The target was the very short patch repair endonuclease of Stenotrophomonas, possibly represented by a single domain, and the binder was a 90-residue helical minibinder.

Target sequence: MIDRLTEAQRSLNMRRIRGIDTLPELILRRALHSLGLRYAVNKRDLPGSPDIALSRFKTVVFVHGCFWHGHACYRAKIPSTRTEFWTNKIQANQARDARVEHALRELHWRIIVVWECSLQGRTKLGAQNVANACFEFVNRNYPDRLEIAGQQSP

Starting binder: SELDEYMELKREYEEEYRFLEREYERLIERRRNNGGDGDDDDDDDEEEFSIEDLVAMLERTEQHMRDVREIIRDILRRDGSSSLGLSLEQ

Computed backbone of the complex, before any changes:
């Protein structure tokens, strides 16, 4: 693991790209932290190893890539080559997502799903707005699930 | 075009990967400059990453890049085959 990050990685760093584009998941983490929320990342002792675990609120946050999890948005177009292969792969991911959410609910965890299109691209809401929605959700007792997608046409 | 959309997705993941690589190298260099003394972790309480977190994110991003590159390669083979009048049997 760490070995593949050795001298090739140093060479890439010396060639440093101009500017740093935002990483949607990381900006979301920072925005959550700025609101006073504390969390574990990639919590492996929970079903699905949630990207963010807000244990104080018994709430997990998944940041889903729209393509890989089959979101109904512009970023989730199925390839025209080997279409059945990619469709089956995405459907398997969706089935696993459903099993993970079921297992988490059996453990009494509340669930937030944040679609990538809410954090990146032309439909993004912005990480602060997404974090605010998460903050409002954890301060309510109902519902047990929140789904945040990119802005649709008003 | 379909190819253009996947080329953009590839670019996004490549930029993410490069950012994560720089953060990994920064943490490794910081550890080396401290003489391998992990006791200066007080500054790490405020940061976004542990090394384990970065490795997990790099692995996930690398897998996505492999998949997108496969999709792009398939599209180019199909279009190249049509342009040359050849049939690619799979």
């Amino acid at each position: 693991m760490i070995d593949r990050l050795t001298e090739a990685q140093r060479s890439l760093n010396m060639r440093r790209i101009r500017g740093i584009d935002t990483l949607p998941e990381l900006i979301l983490r920072r925005a959550l932290h700025s609101l006073g929320l504390r969390y574990a990342v990639n919590k492996r002792d929970l079903p699905g190893s949630p990207d963010i675990a807000l244990s104080r609120f018994k709430t997990v946050v998944f940041v889903h890539g729209c393509f890989w999890h089959g979101h109904a948005c512009y970023r989730a177009k199925i390839p025209s080559t080997r279409t059945e292969f990619w469709t089956n792969k995405i459907q398997a991911n969706q089935a696993r997502d459903a099993r993970v959410e079921h297992a988490l609910r059996e453990l009494h965890w509340r669930i937030i799903v944040v679609w990538e299109c809410s954090l990146q691209g032309r439909t993004k809401l912005g990480a602060q707005n997404v974090a605010n929605a998460c903050f409002e959700f954890v301060n309510r007792n109902y519902p047990d699930r929140l789904e945040i997608a990119g802005q649709q046409s008003p | 075009s379909e190819l253009d959309e996947y080329m953009e997705l590839k670019r996004e993941y490549e930029e993410e990967y490069r950012f994560l690589e720089r953060e990994y190298e920064r943490l490794i260099e910081r550890r080396r400059n401290n003489g391998g003394d992990g006791d200066d972790d007080d500054d790490d309480d405020e940061e976004e990453f542990s090394i384990e977190d970065l490795v997990a994110m790099l692995e996930r991003t690398e897998q996505h890049m492999r998949d997108v590159r496969e999709i792009i390669r398939d599209i180019l083979r199909r279009d190249g085959s049509s342009s040359l009048g050849l049939s690619l049997e799979q």

The site spanned two regions of the target. In one, L23 and L26 lay near the charged E25, R29 and R30. In the other, F67, W68, P79 and W86 offered nonpolar surface bordered by R75, R82 and K89. The binder approached mainly through its first and third helices.

All structures and effects on binding were computed, with none measured experimentally. Each mutant was compared with the baseline, the best design up to that point.

## Mutant 1

The binder substitutions Y6F, E47Q and E48M were together predicted to be beneficial. F6 still packed against target F67 and P79, without the tyrosine's hydrogen bond to the K77 backbone. M48 exchanged a salt bridge with target R30 for nonpolar contact with L26, while position 47 had no persistent contact in either form. The added packing may have helped, but the binder also shifted, leaving the cause uncertain. All three substitutions entered the baseline.

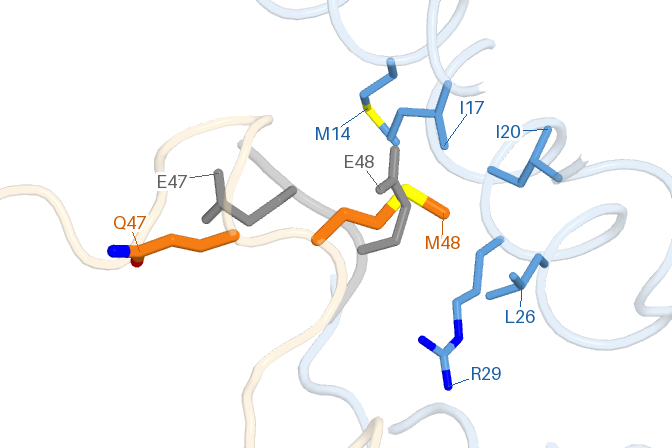
E48M and E47Q near target I20, L26 and R29, with old side chains in gray (overlaid on the new pose), new ones in orange and target residues in blue. In every panel, a dashed line is a polar contact in that particular model; the text follows the consensus of the predictions, so the two can differ.

## Mutant 2

With L9F, E16N and N33R, predicted binding was improved. F9 reached target Y74 and R75, where leucine had made no lasting contact. N16 kept the packing on target L23 and added hydrogen bonds to Q120 and the T22 backbone; position 33 remained unengaged. As the pose adjusted, binder Y13 traded its hydrogen bond with target W68 for bonds to R75 and E116. A larger ring and a neutral amide plausibly fitted this surface better. This mutant became the baseline.

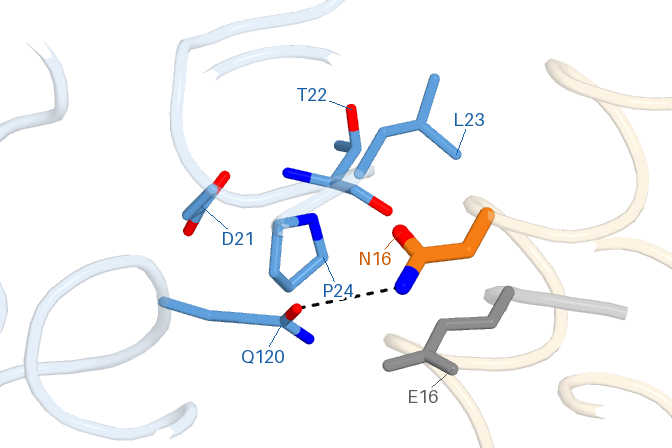
E16N with target T22, L23 and Q120.

## Mutant 3

The combination F19I, R22V and E46Y was predicted to be neutral. I19 retained contact with target L23 and reached G19, but lost L26. V22 only grazed target L12, and Y46 found no partner. A smaller hydrophobic residue apparently sufficed at position 19. The baseline was kept.

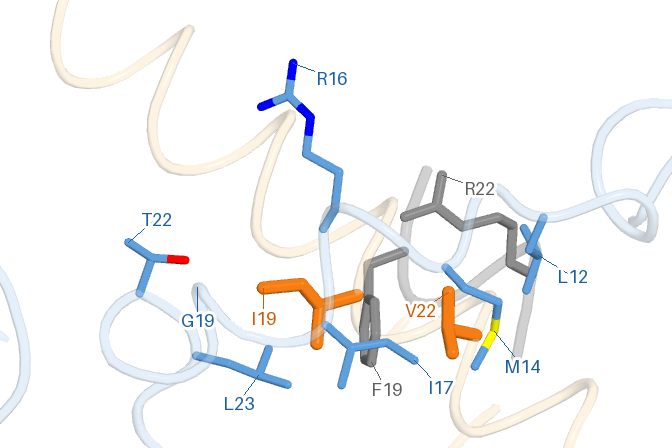
F19I and R22V near target L12, G19 and L23.

## Mutant 4

F6I, D53Q and I71T gave a mutant predicted to bind far worse. I6 lost the ring's contact with target F67, and Q53 gave up salt bridges to target R29 and K43. T71 hydrogen-bonded to target R82 and W86 but no longer packed on F67 or P79. Uncovering F67 from both sides while removing a complementary charge probably outweighed the new bonds. The mutant was discarded.

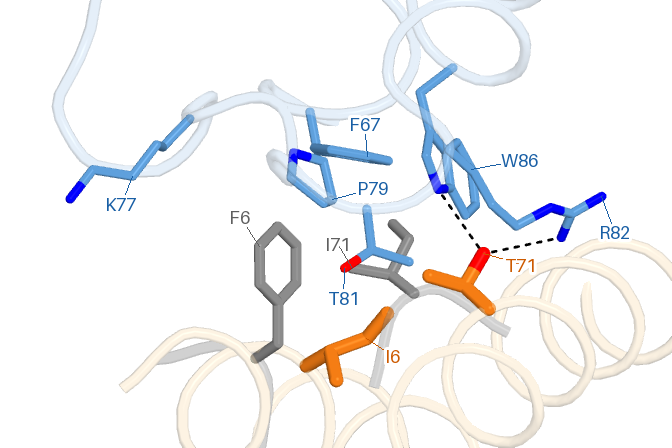
I71T and F6I with target F67, P79, R82 and W86.

## Mutant 5

Predicted binding was essentially unchanged by F19I, D44P and D74N, which were not retained. I19 again held target L23 without L26, and P44, like the aspartate, only brushed target H33. N74 stayed against target T81 but lost the salt bridge to R82, suggesting that this ion pair was dispensable.

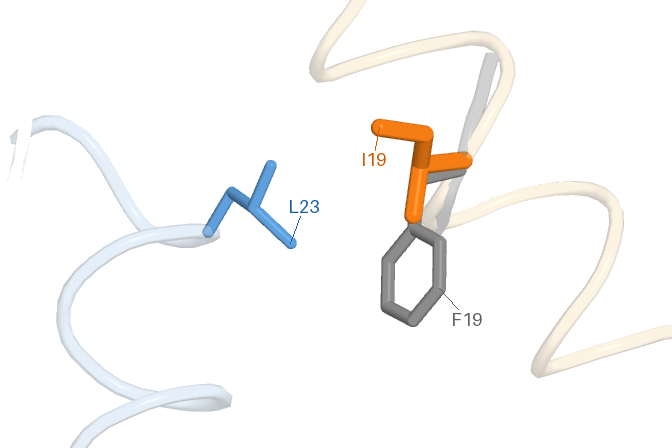
F19I beside target L23, with the old binder overlaid on the new pose.

## Mutant 6

M48I, I71V and R78T left the prediction about level, and the baseline stood. I48 preserved the methionine's baseline packing on target R30 and H33 and added backbone hydrogen bonds to R29 and Y39. V71 kept target P79 and W86 but lost F67, while T78 kept target T81 without bonding to S80. Gains may have offset losses, and valine, unlike threonine, left position 71 nonpolar.

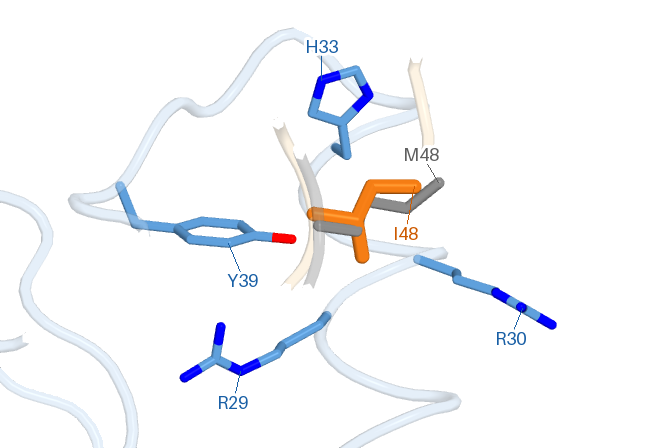
M48I among target R29, R30, H33 and Y39.

## Mutant 7

R60A, H64D and R78A were predicted to be deleterious and were dropped. A60 could not replace the arginine's salt bridges to target E25 and D51. D64 still touched target W68 and bonded to the I20 backbone, whereas A78 lost the bond to target S80 and scarcely reached T81. Since the S80 bond had also been absent in the neutral mutant 6, losing the charge opposite the acidic pair was a likelier cause.

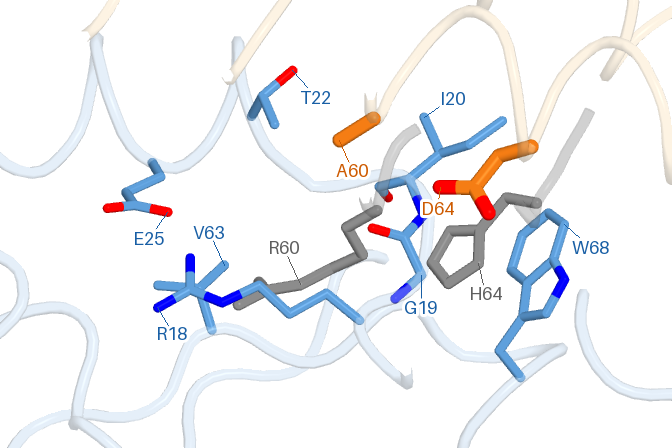
R60A and H64D near target I20, T22, E25 and W68.

## Mutant 8

After E2G, F19A and D74E, predicted binding was greatly reduced. Glycine removed the hydrogen bonds from position 2 to target S80, and A19 touched target L23 but not L26. E74 lay against target T81 and R82 without a salt bridge. Because neutral mutants had shown similar losses at 19 and 74, the missing S80 bonds or alanine's small size may have mattered more. Binder Y13 also lost contacts with target W68 and R75. Nothing was carried forward.

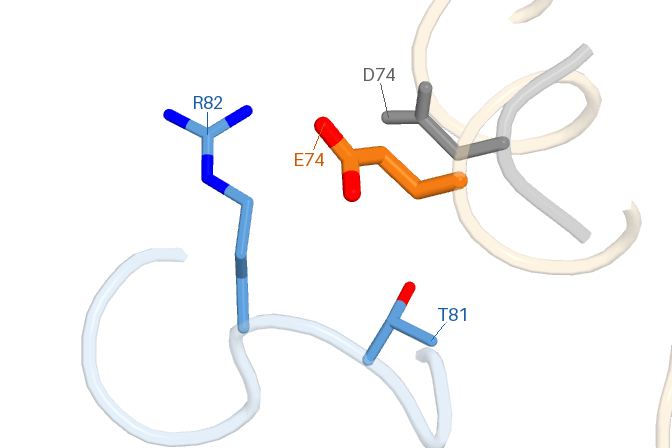
D74E beside target T81 and R82, with the old binder overlaid on the new pose.

## Mutant 9

The E2N, D44S and E70W mutant was inferior by the score and was set aside. N2 maintained the bonds to target S80 and added one to the I78 backbone, while S44 lost a marginal contact with target H33. W70 replaced a salt bridge to target R82 with packing on R82, F85 and W86. Its bulk may have displaced neighbors, as binder D67 lost its salt bridge to target K89.

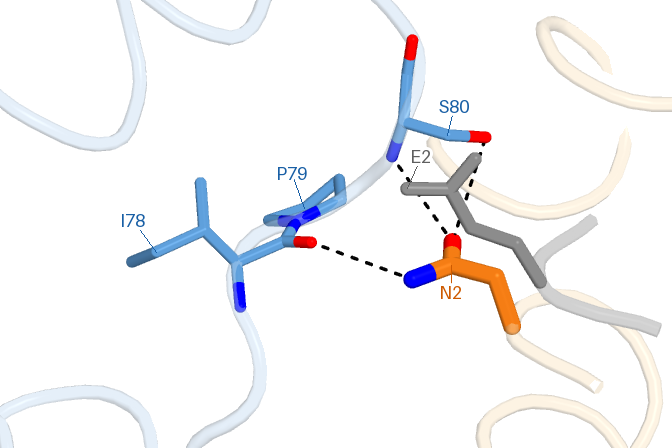
E2N with target I78, P79 and S80.

## Mutant 10

F9W, F49S and R78H lowered predicted binding, so the baseline remained. W9 kept target R75 but contacted F67 in place of Y74. S49 largely abandoned the phenylalanine's packing on target L26, and H78 touched target T81 without bonding to S80. Poorer coverage of L26 or Y74 could explain the decline.

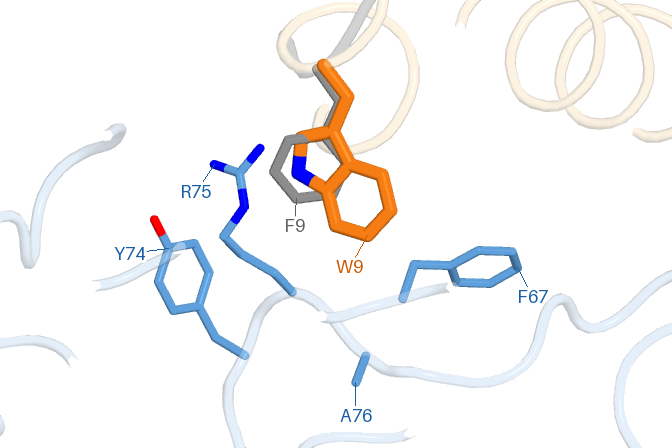
F9W among target F67, Y74 and R75.

## Mutant 11

A mutant carrying R26D, M57L and D67M was predicted to bind worse and was not kept. Previously unengaged, position 26 gained a salt bridge to target R15, and L57 added target L26 to its contact with E25. M67 packed on target F67, W68 and W86 but forfeited the aspartate's hydrogen bond to W68 and salt bridge to K89. These polar interactions seemed more valuable than extra packing.

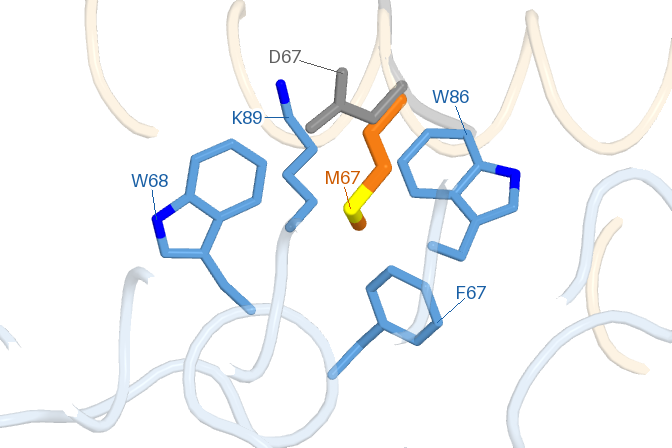
D67M with target F67, W68, W86 and K89.

## Mutant 12

E12Q, R30Y and H64L were predicted to be strongly deleterious and were rejected. Q12 replaced a salt bridge to target R75 with hydrogen bonds to R75 and Q120. L64 packed on target W68 as histidine had, and position 30 remained out of contact. Binder F9 lost target Y74, and binder Y13 stopped packing on target E116. Neutralizing position 12 may have loosened this cluster, although the contacts did not fully explain so large a drop.

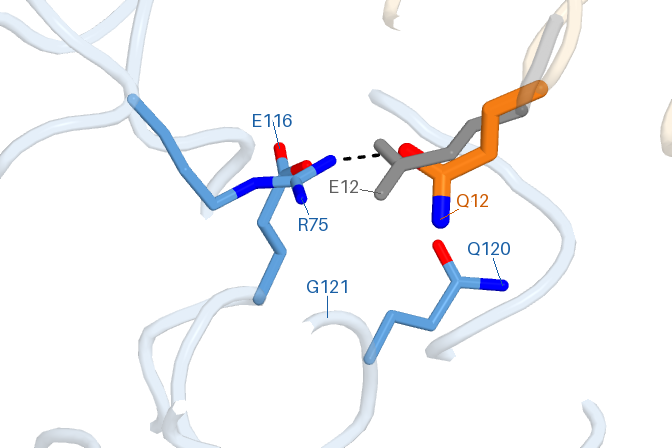
E12Q near target R75, E116 and Q120, with the old binder overlaid on the new pose.

## Mutant 13

For R33Y, E52Y and D67V, predicted binding was reduced, leaving the baseline in place. Position 33 still had no partner, and Y52 exchanged a glancing contact with target R44 for packing on L12. V67 lay against target W68 and W86 without the polar bonds to W68 and K89. As with D67M, binder Y13 lost contacts with target W68 and R75, again suggesting that aspartate helped position the binder.

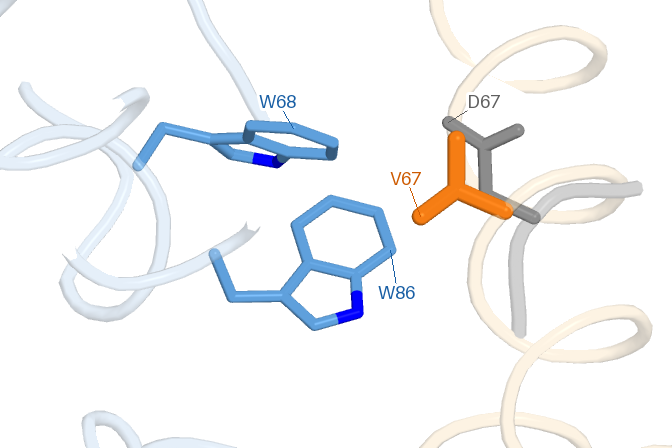
D67V beside target W68 and W86, with the old binder overlaid on the new pose.

## Mutant 14

R26A, M48G and I71M had little net effect on predicted binding and were not adopted. Position 26 made no stable contact before or after. G48 lost the packing on target R30 and H33 but formed a backbone hydrogen bond to Y39. M71 reproduced the isoleucine's contacts with target F67, P79 and W86, consistent with a preference for hydrophobicity over exact shape.

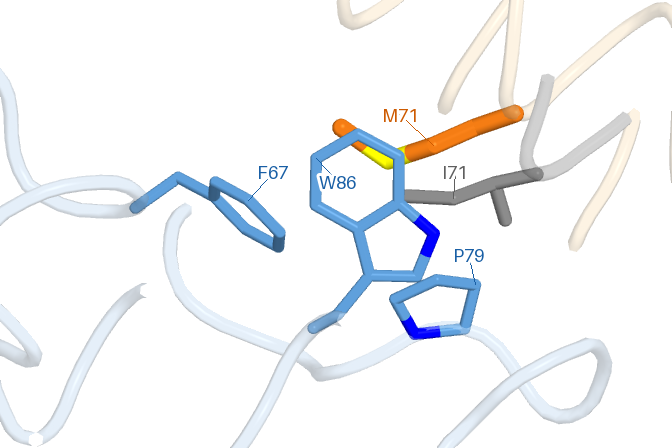
I71M against target F67, P79 and W86.

## Mutant 15

The set R26L, D37R and D74N was predicted to be neutral and did not replace the baseline. Binder positions 26 and 37 had no persistent target contacts in either form. N74 again kept target T81 while losing the R82 salt bridge, supporting the inference from mutant 5.

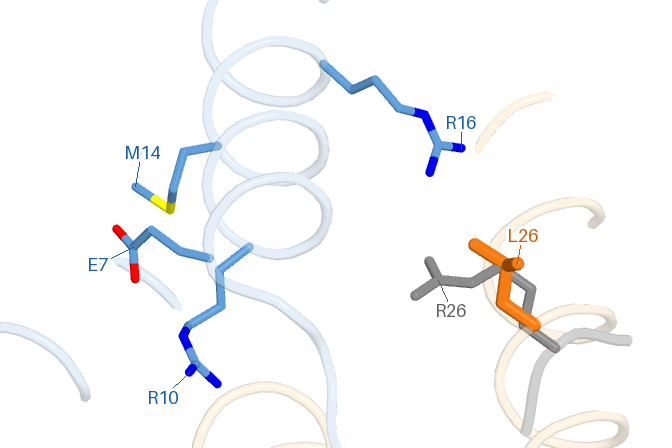
R26L near target E7, R10, M14 and R16.

## Final design and target preferences

Mutant 2 was the best design overall, carrying Y6F, L9F, E16N, N33R, E47Q and E48M. It was predicted to bind better than the starting binder, with a confidently modelled interface.

Final binder: SELDEFMEFKREYEENYRFLEREYERLIERRRRNGGDGDDDDDDDEQMFSIEDLVAMLERTEQHMRDVREIIRDILRRDGSSSLGLSLEQ

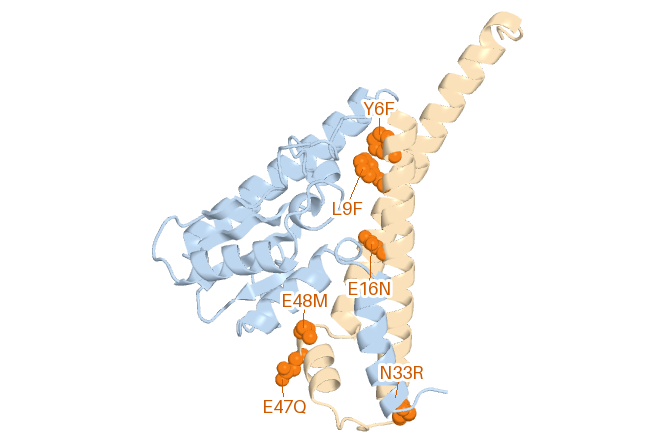
The final complex, with the target in pale blue, the binder in pale orange and side chains that differ from the start as orange spheres.

Because substitutions came in groups and the pose shifted each time, preferences at individual positions remained inferences. The predictions favored binder F6 against target F67, F9 against target Y74 and R75, and N16 bonding to target T22 and Q120. Binder Y13 was best left bonded to target R75 and E116. Hydrophobic residues suited position 71 over target P79 and W86, position 19 over L23, and position 49 over L26.

The favored charges on the binder were E12 opposite target R75, D53 opposite R29 and K43, R60 opposite E25 and D51, D67 opposite K89, and E70 opposite R82. Binder E2 and H64 were also best retained, whereas positions 26 and 48 tolerated varied side chains and position 74 accepted asparagine. Overall, the predictions argued against stripping the nonpolar patches of their cover or trading the favored salt bridges for hydrophobic bulk.